Editing a nanobody against SdhE

The surface this nanobody covered on SdhE, an FAD assembly factor from an unclassified Xanthomonadales bacterium, was rich in arginine. It took in a helix near the N terminus bearing a tryptophan, the loop after it, part of a second helix and the C-terminal leucine. The structures and outcomes here were all computed rather than measured, so every effect on binding is a prediction.

Target sequence: MTLAPNQLARLRWQCRRGTQELDAFLLRFMRHRAALASAAELAGFERLLACEDRDLQRWFLAYQTCPDRELGALVETIRALPQL

Starting nanobody: QVQLQESGGGLVQPGGSLRLSCSASGSISSFFAMGWYRQALGKQRELVANIINDGGTRYIDSVKGRFTISRDNAKNMVYLQMNSLKPEDTAVYFCNAWQDNGYTFEDAKDYWGQGTQVTVSS

Residues are numbered sequentially along each chain, not by an antibody scheme. At the start, the binder's F32 in CDR1, N50 and I52 in CDR2, and W98 in CDR3 gathered around target W13, while binder F105 reached the second helix. The binder's D54, D100, E106 and D110 formed salt bridges with target R10, R12, R31 and R16, respectively. Each mutant was built on the running best, initially this starting design, and its edits were kept only if it did better.

The first mutant combined N to L at position 101 with E to W at position 106, and its predicted interaction with the target was greatly weakened. Binder N101 had only grazed target P5, but E106 had rested against target R31 and paired with its charge. The mutant could not be placed reliably on the target. Losing the salt bridge was a plausible cause, though the two edits were not separated.

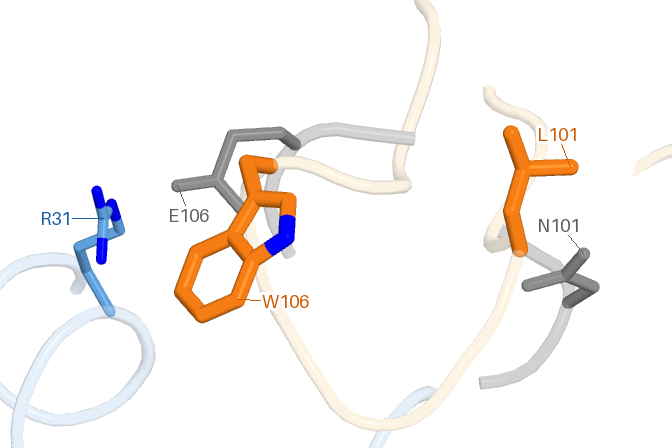
E to W at position 106 and N to L at position 101 with target R31, showing old side chains in gray, new ones in orange and target residues in blue. Here and below, any dashes link polar atoms that lie close in one sampled model; the description keeps to bonds found in a majority of the models.

Changing I to L at position 52 and F to L at position 105 sharply reduced modelled binding. Binder L52 still lay against target W13. F105, however, had touched target R12, L27, M30, R31 and L84, whereas L105 merely brushed R31. That pointed to position 105 as the likelier source of the loss.

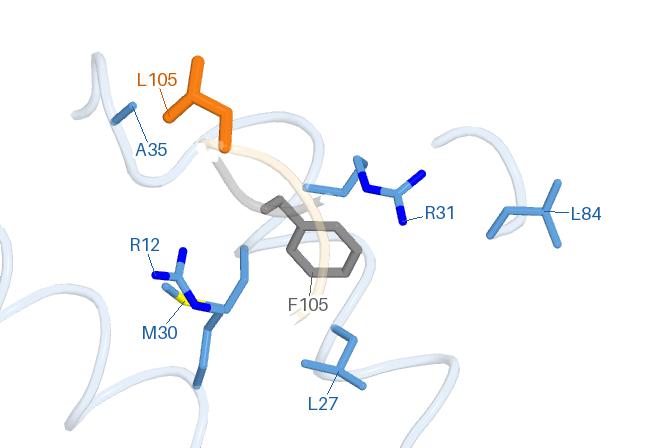
F to L at position 105, with target R12, L27, M30, R31 and L84.

With W to M at position 98 and D to E at position 110, predicted affinity was compromised. Binder E110 preserved the salt bridge to target R16. The broad ring of W98 had lain against target R12, W13 and R16, while methionine hardly reached R16. A flexible chain was probably a poor substitute for a flat face that arginines and other rings can rest on.

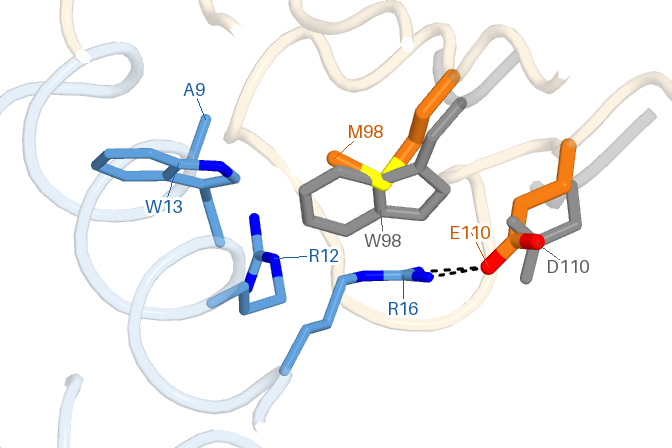
W to M at position 98 and D to E at position 110, with target R12, W13 and R16.

A mutant carrying G to N at position 102 and F to L at position 105 performed worse than the running best in the model. Binder N102 met target P5 and took up a backbone hydrogen bond to target R12, while binder Y103 lost its own. L105 retained only target L27 from the phenylalanine's partners, again suggesting that leucine covered too little of this patch.

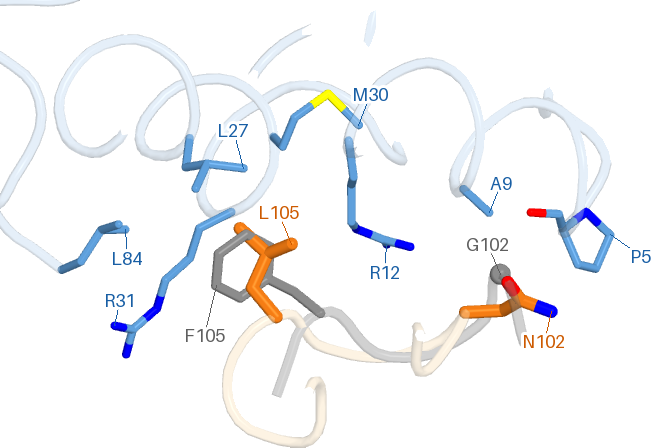
F to L at position 105 and G to N at position 102, with target P5, R12, L27, M30 and R31.

The model suggested that D to Y at position 100 left affinity higher than before. Tyrosine gave up the salt bridge to target R12 but stayed against A9 and R12. The backbone hydrogen bond to R12 passed from binder Y103 to F105, and binder L47 gained contact with target R17. A ring lying beside alanine and arginine may have been worth more than a charge pair, which must compete with water. This mutant became the running best.

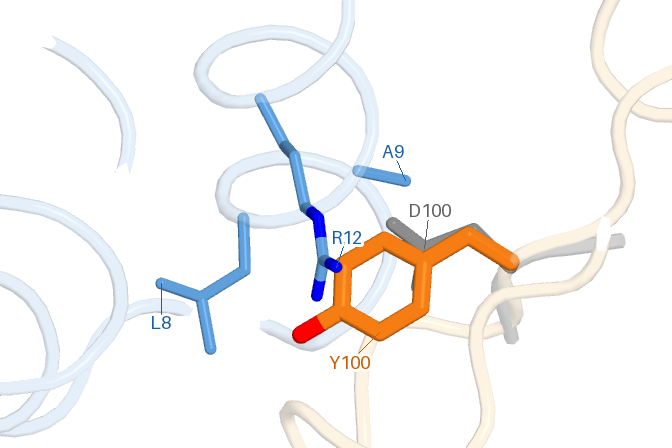
D to Y at position 100, with target L8, A9 and R12.

With E to L at position 106, expected affinity sank far below the running best. Leucine could not replace the salt bridge to target R31, and no dependable bound structure emerged. This single edit supported the idea that the position needed its acid.

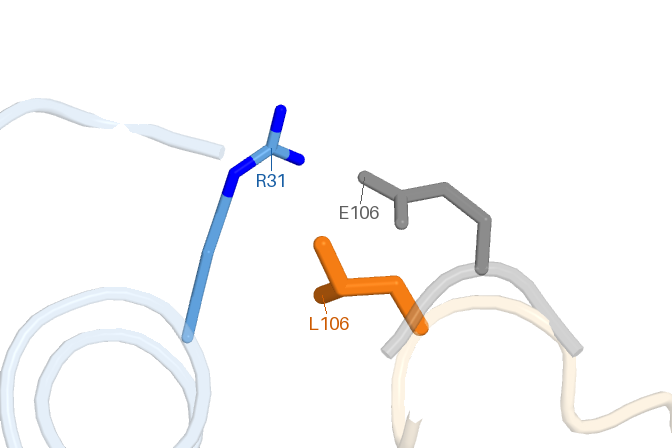
E to L at position 106, with target R31.

In the mutant with N to T at position 50 and Y to H at position 103, the predicted interaction was strengthened. Binder T50 touched and hydrogen bonded to target W13, as asparagine had, and H103 lay against target P5, as tyrosine had. Binder R58 newly leaned on W13, perhaps enclosing it more snugly, but the contacts did not show which edit helped. Both joined Y100 in the running best.

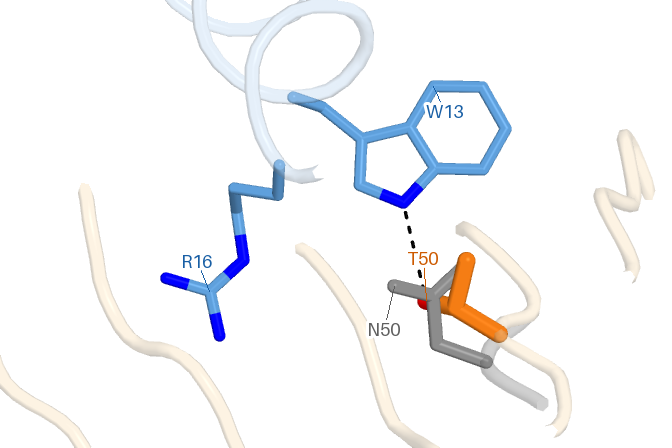
N to T at position 50, with target W13 and R16.

In this binder, R to G at position 58 greatly reduced predicted binding and left the bound arrangement uncertain. Binder R58 had sat near target R17, a potentially repulsive pairing. Yet it had also touched target W13 and Q14 and hydrogen bonded to the backbone of R16. Those contacts apparently outweighed the repulsion, though glycine may also have loosened the binder locally.

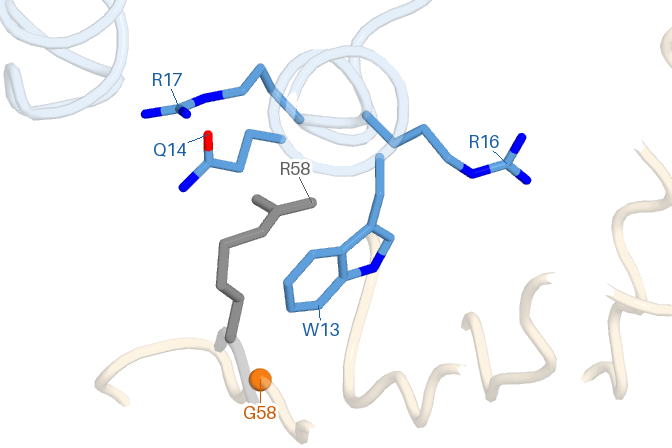
R to G at position 58, with target W13, Q14, R16 and R17.

For G to S at position 102 together with A to G at position 108, computed affinity was compromised. Binder G102 had skimmed target P5, L8 and A9, whereas serine settled against P5, and position 108 lost its faint touch on target R12. Binder Y100 and D107 gained polar contacts with R12, but F105 came away from target R12 and L27, and binder N96 lost a hydrogen bond to target R16. The loop seemed to have shifted at a net cost.

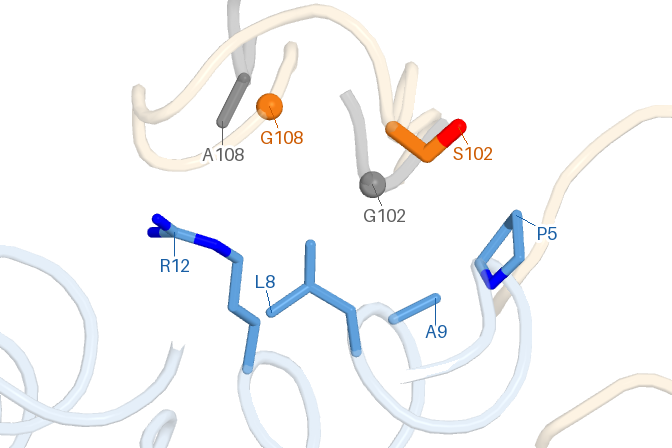
G to S at position 102 and A to G at position 108, with target P5, L8, A9 and R12.

The mutant with A to Y at position 108 was predicted to perform far worse than the running best. Where alanine had scarcely met target R12, tyrosine pressed against A9 and R12 and hydrogen bonded to the A9 backbone. Meanwhile, binder R58 lost its bond to the backbone of target R16, and F105 lost target L84. The added bulk probably made local contacts at the expense of the wider fit.

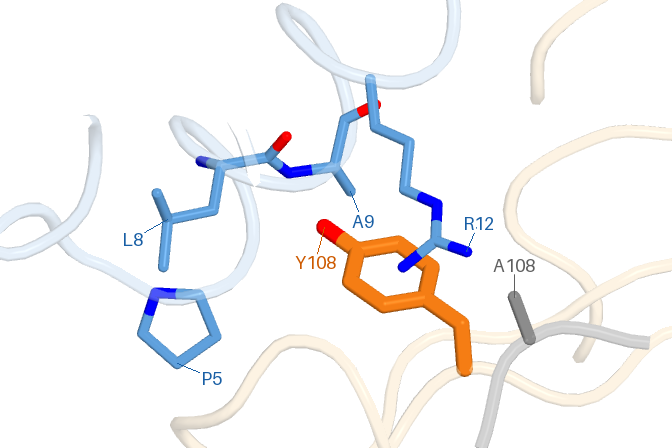
A to Y at position 108, with target P5, L8, A9 and R12.

The model suggested that G to L at position 102 plus F to H at position 105 left affinity much lower than before. Binder L102 met target P5, and H105 abandoned the phenylalanine's patch for target P5 and L8. The links from binder E106 to target R31 and from binder N96 to target R16 also disappeared, consistent with a displaced CDR3.

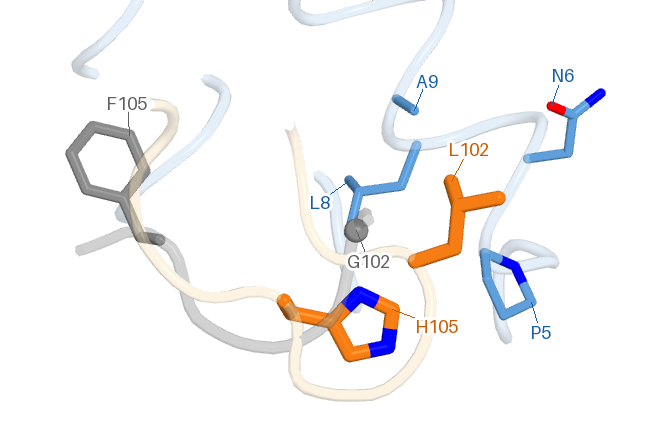
F to H at position 105 and G to L at position 102, with the old binder laid onto the new pose beside target P5, N6, L8 and A9.

With G to V at position 102, predicted affinity fell far below the running best. Valine rested on target P5, but binder F105 lost target L27 and L84, and N96 lost its bond to target R16. A branched side chain so close to the helix may have pushed the loop out of place.

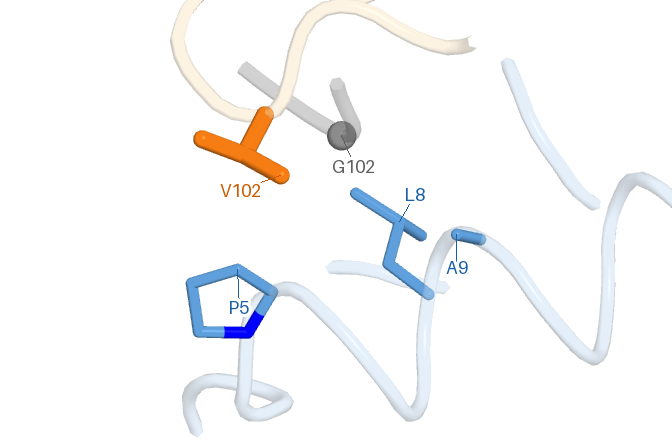
G to V at position 102, with target P5, L8 and A9.

In the mutant with G to N at position 102 alone, the modelled interaction was greatly weakened. Asparagine also met target P5, and the binder's N96 bond was again lost. Binder F105 slid from target L27 and R31 toward L8 and A35. Since polar and nonpolar replacements both fared badly, glycine's small size or backbone freedom probably mattered.

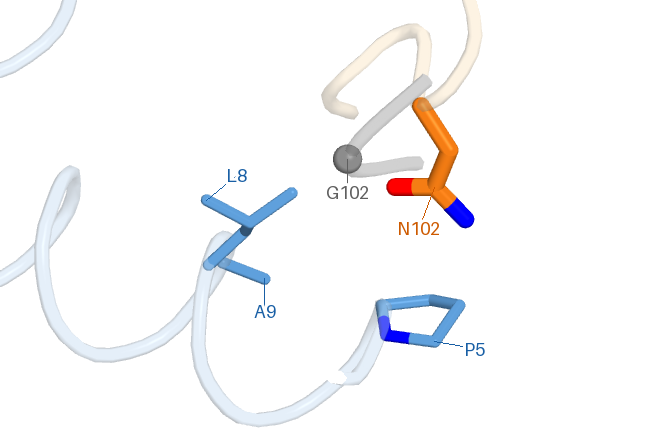
G to N at position 102, with target P5, L8 and A9.

Changing T to V at position 50 steeply reduced predicted binding, and the model found no convincing placement. Valine has nearly the shape of threonine but carries a methyl in place of the hydroxyl. The hydrogen bond to target W13, which both asparagine and threonine had supplied, was therefore the likely missing piece.

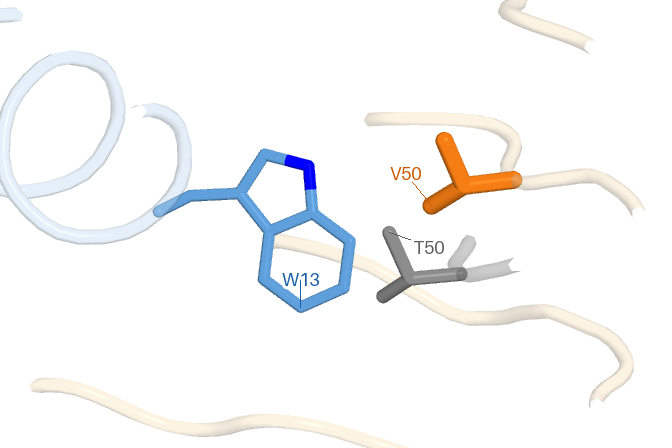
T to V at position 50, with target W13.

For F to H at position 105 alone, computed affinity was severely compromised. Histidine hydrogen bonded to target R12 but lost the packing against R12, L27, M30, R31 and L84. A smaller, more polar ring appeared ill suited to a patch lined with leucine and methionine.

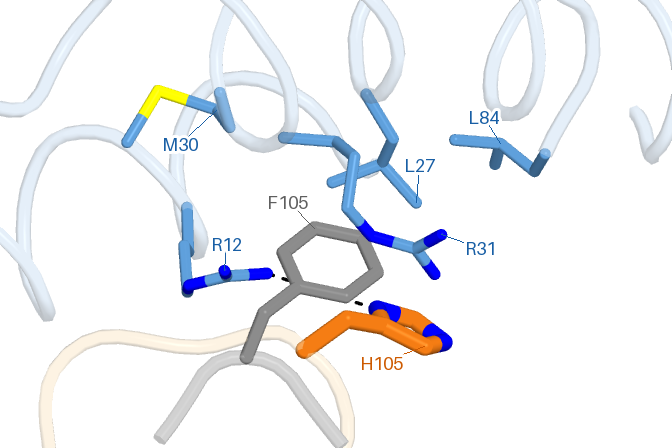
F to H at position 105, with target R12, L27, M30, R31 and L84.

The mutant with only F to L at position 105 performed far worse than the running best in the model. Leucine kept target R12, M30 and R31 but lost L27, L84 and the backbone hydrogen bond to R12. Being hydrophobic was seemingly not enough without phenylalanine's reach and flat shape.

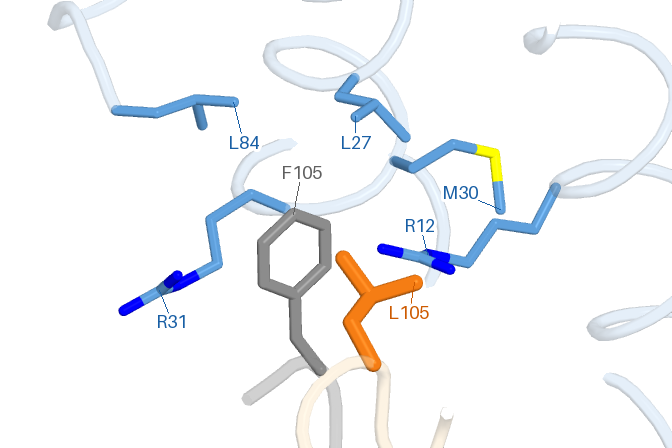
F to L at position 105, with target R12, L27, M30, R31 and L84.

The model suggested that A to I at position 33 with R to S at position 58 left affinity far lower than before. No trustworthy complex was obtained. Binder A33 had been just within reach of target W13, so isoleucine may have crowded it, while serine was probably too short to replace the contacts of R58. Either edit could have been responsible.

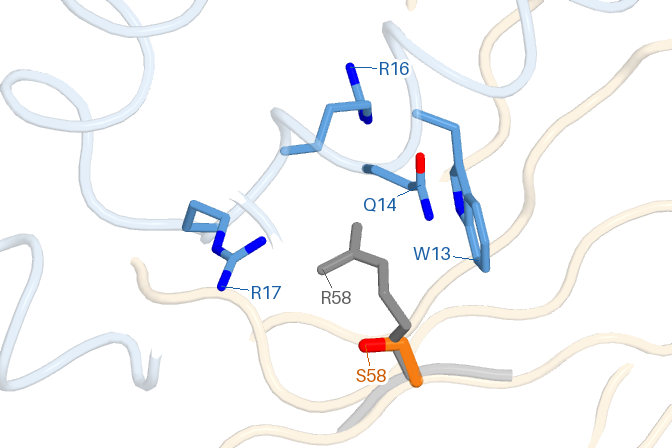
R to S at position 58, with the mutant laid onto the earlier design's pose beside target W13, Q14, R16 and R17.

With F to D at position 105, expected affinity dropped far below the running best. Aspartate formed salt bridges with target R12 and R31, but it gave up L27, M30 and L84, and binder E106 lost its own bridge to R31. Matching the nearby charges apparently could not repay the lost hydrophobic contact.

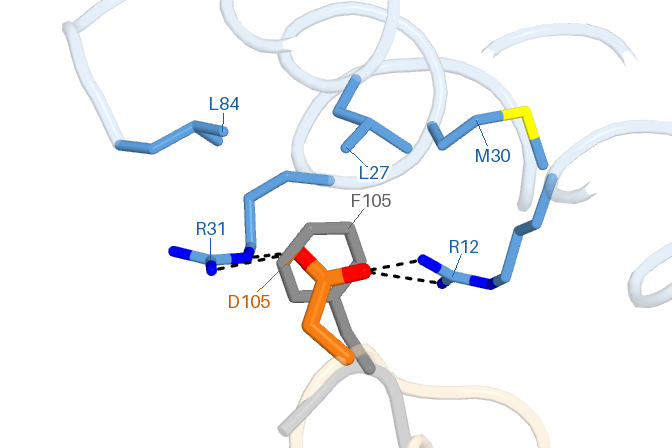
F to D at position 105, with target R12, L27, M30, R31 and L84.

In the mutant with Y to T at position 100 and N to S at position 101, the predicted interaction was weakened. Binder T100 kept target A9 but no longer lay against R12, and position 101 stayed at the fringe near target P5. Binder R58 also lost its bond to the backbone of target R16. This fitted a useful role for the tyrosine ring, although the serine may have contributed to the loss.

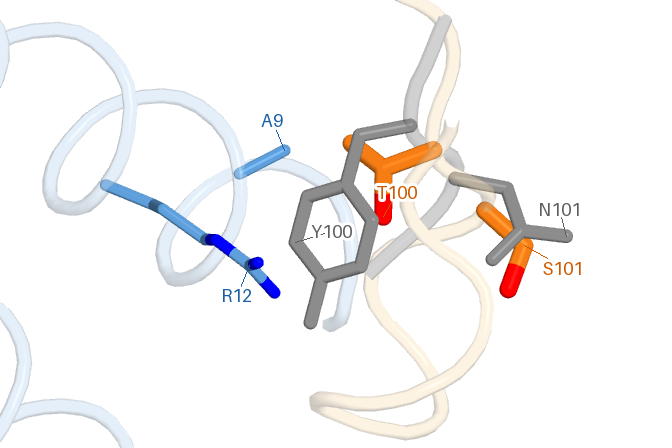
Y to T at position 100 and N to S at position 101, with target A9 and R12.

The best design overall carried N to T at position 50, D to Y at position 100 and Y to H at position 103. It was predicted to bind better than the starting nanobody, and its interface was modelled with confidence.

Final nanobody: QVQLQESGGGLVQPGGSLRLSCSASGSISSFFAMGWYRQALGKQRELVATIINDGGTRYIDSVKGRFTISRDNAKNMVYLQMNSLKPEDTAVYFCNAWQYNGHTFEDAKDYWGQGTQVTVSS

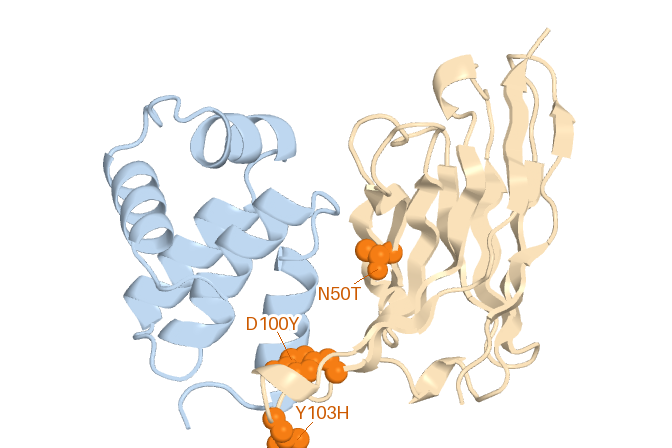
The whole final complex, with the target in pale blue, the binder in pale orange and the side chains that differ from the start as orange spheres.

Against this target, the predictions favored aromatic side chains in CDR3. The clearest case was phenylalanine at binder position 105, spanning target R12, L27, M30, R31 and L84. Tyrosine at 100 suited target A9 and R12, and tryptophan at 98 probably suited target R12, W13 and R16, though it was changed only alongside another edit. Around target W13, the models preferred a small hydrogen-bonding side chain at binder position 50 and arginine at 58. They also favored glutamate at 106 opposite target R31. The binder's D54 and D110 paired with target R10 and R16, but removing those charges was never tested.

The predictions argued against adding a side chain at binder position 102, adding bulk at 108, placing anything smaller or more polar at 105, or making 50 or 106 nonpolar. New contacts, even salt bridges to this arginine-rich surface, did not pay when they came at the cost of the packing at position 105.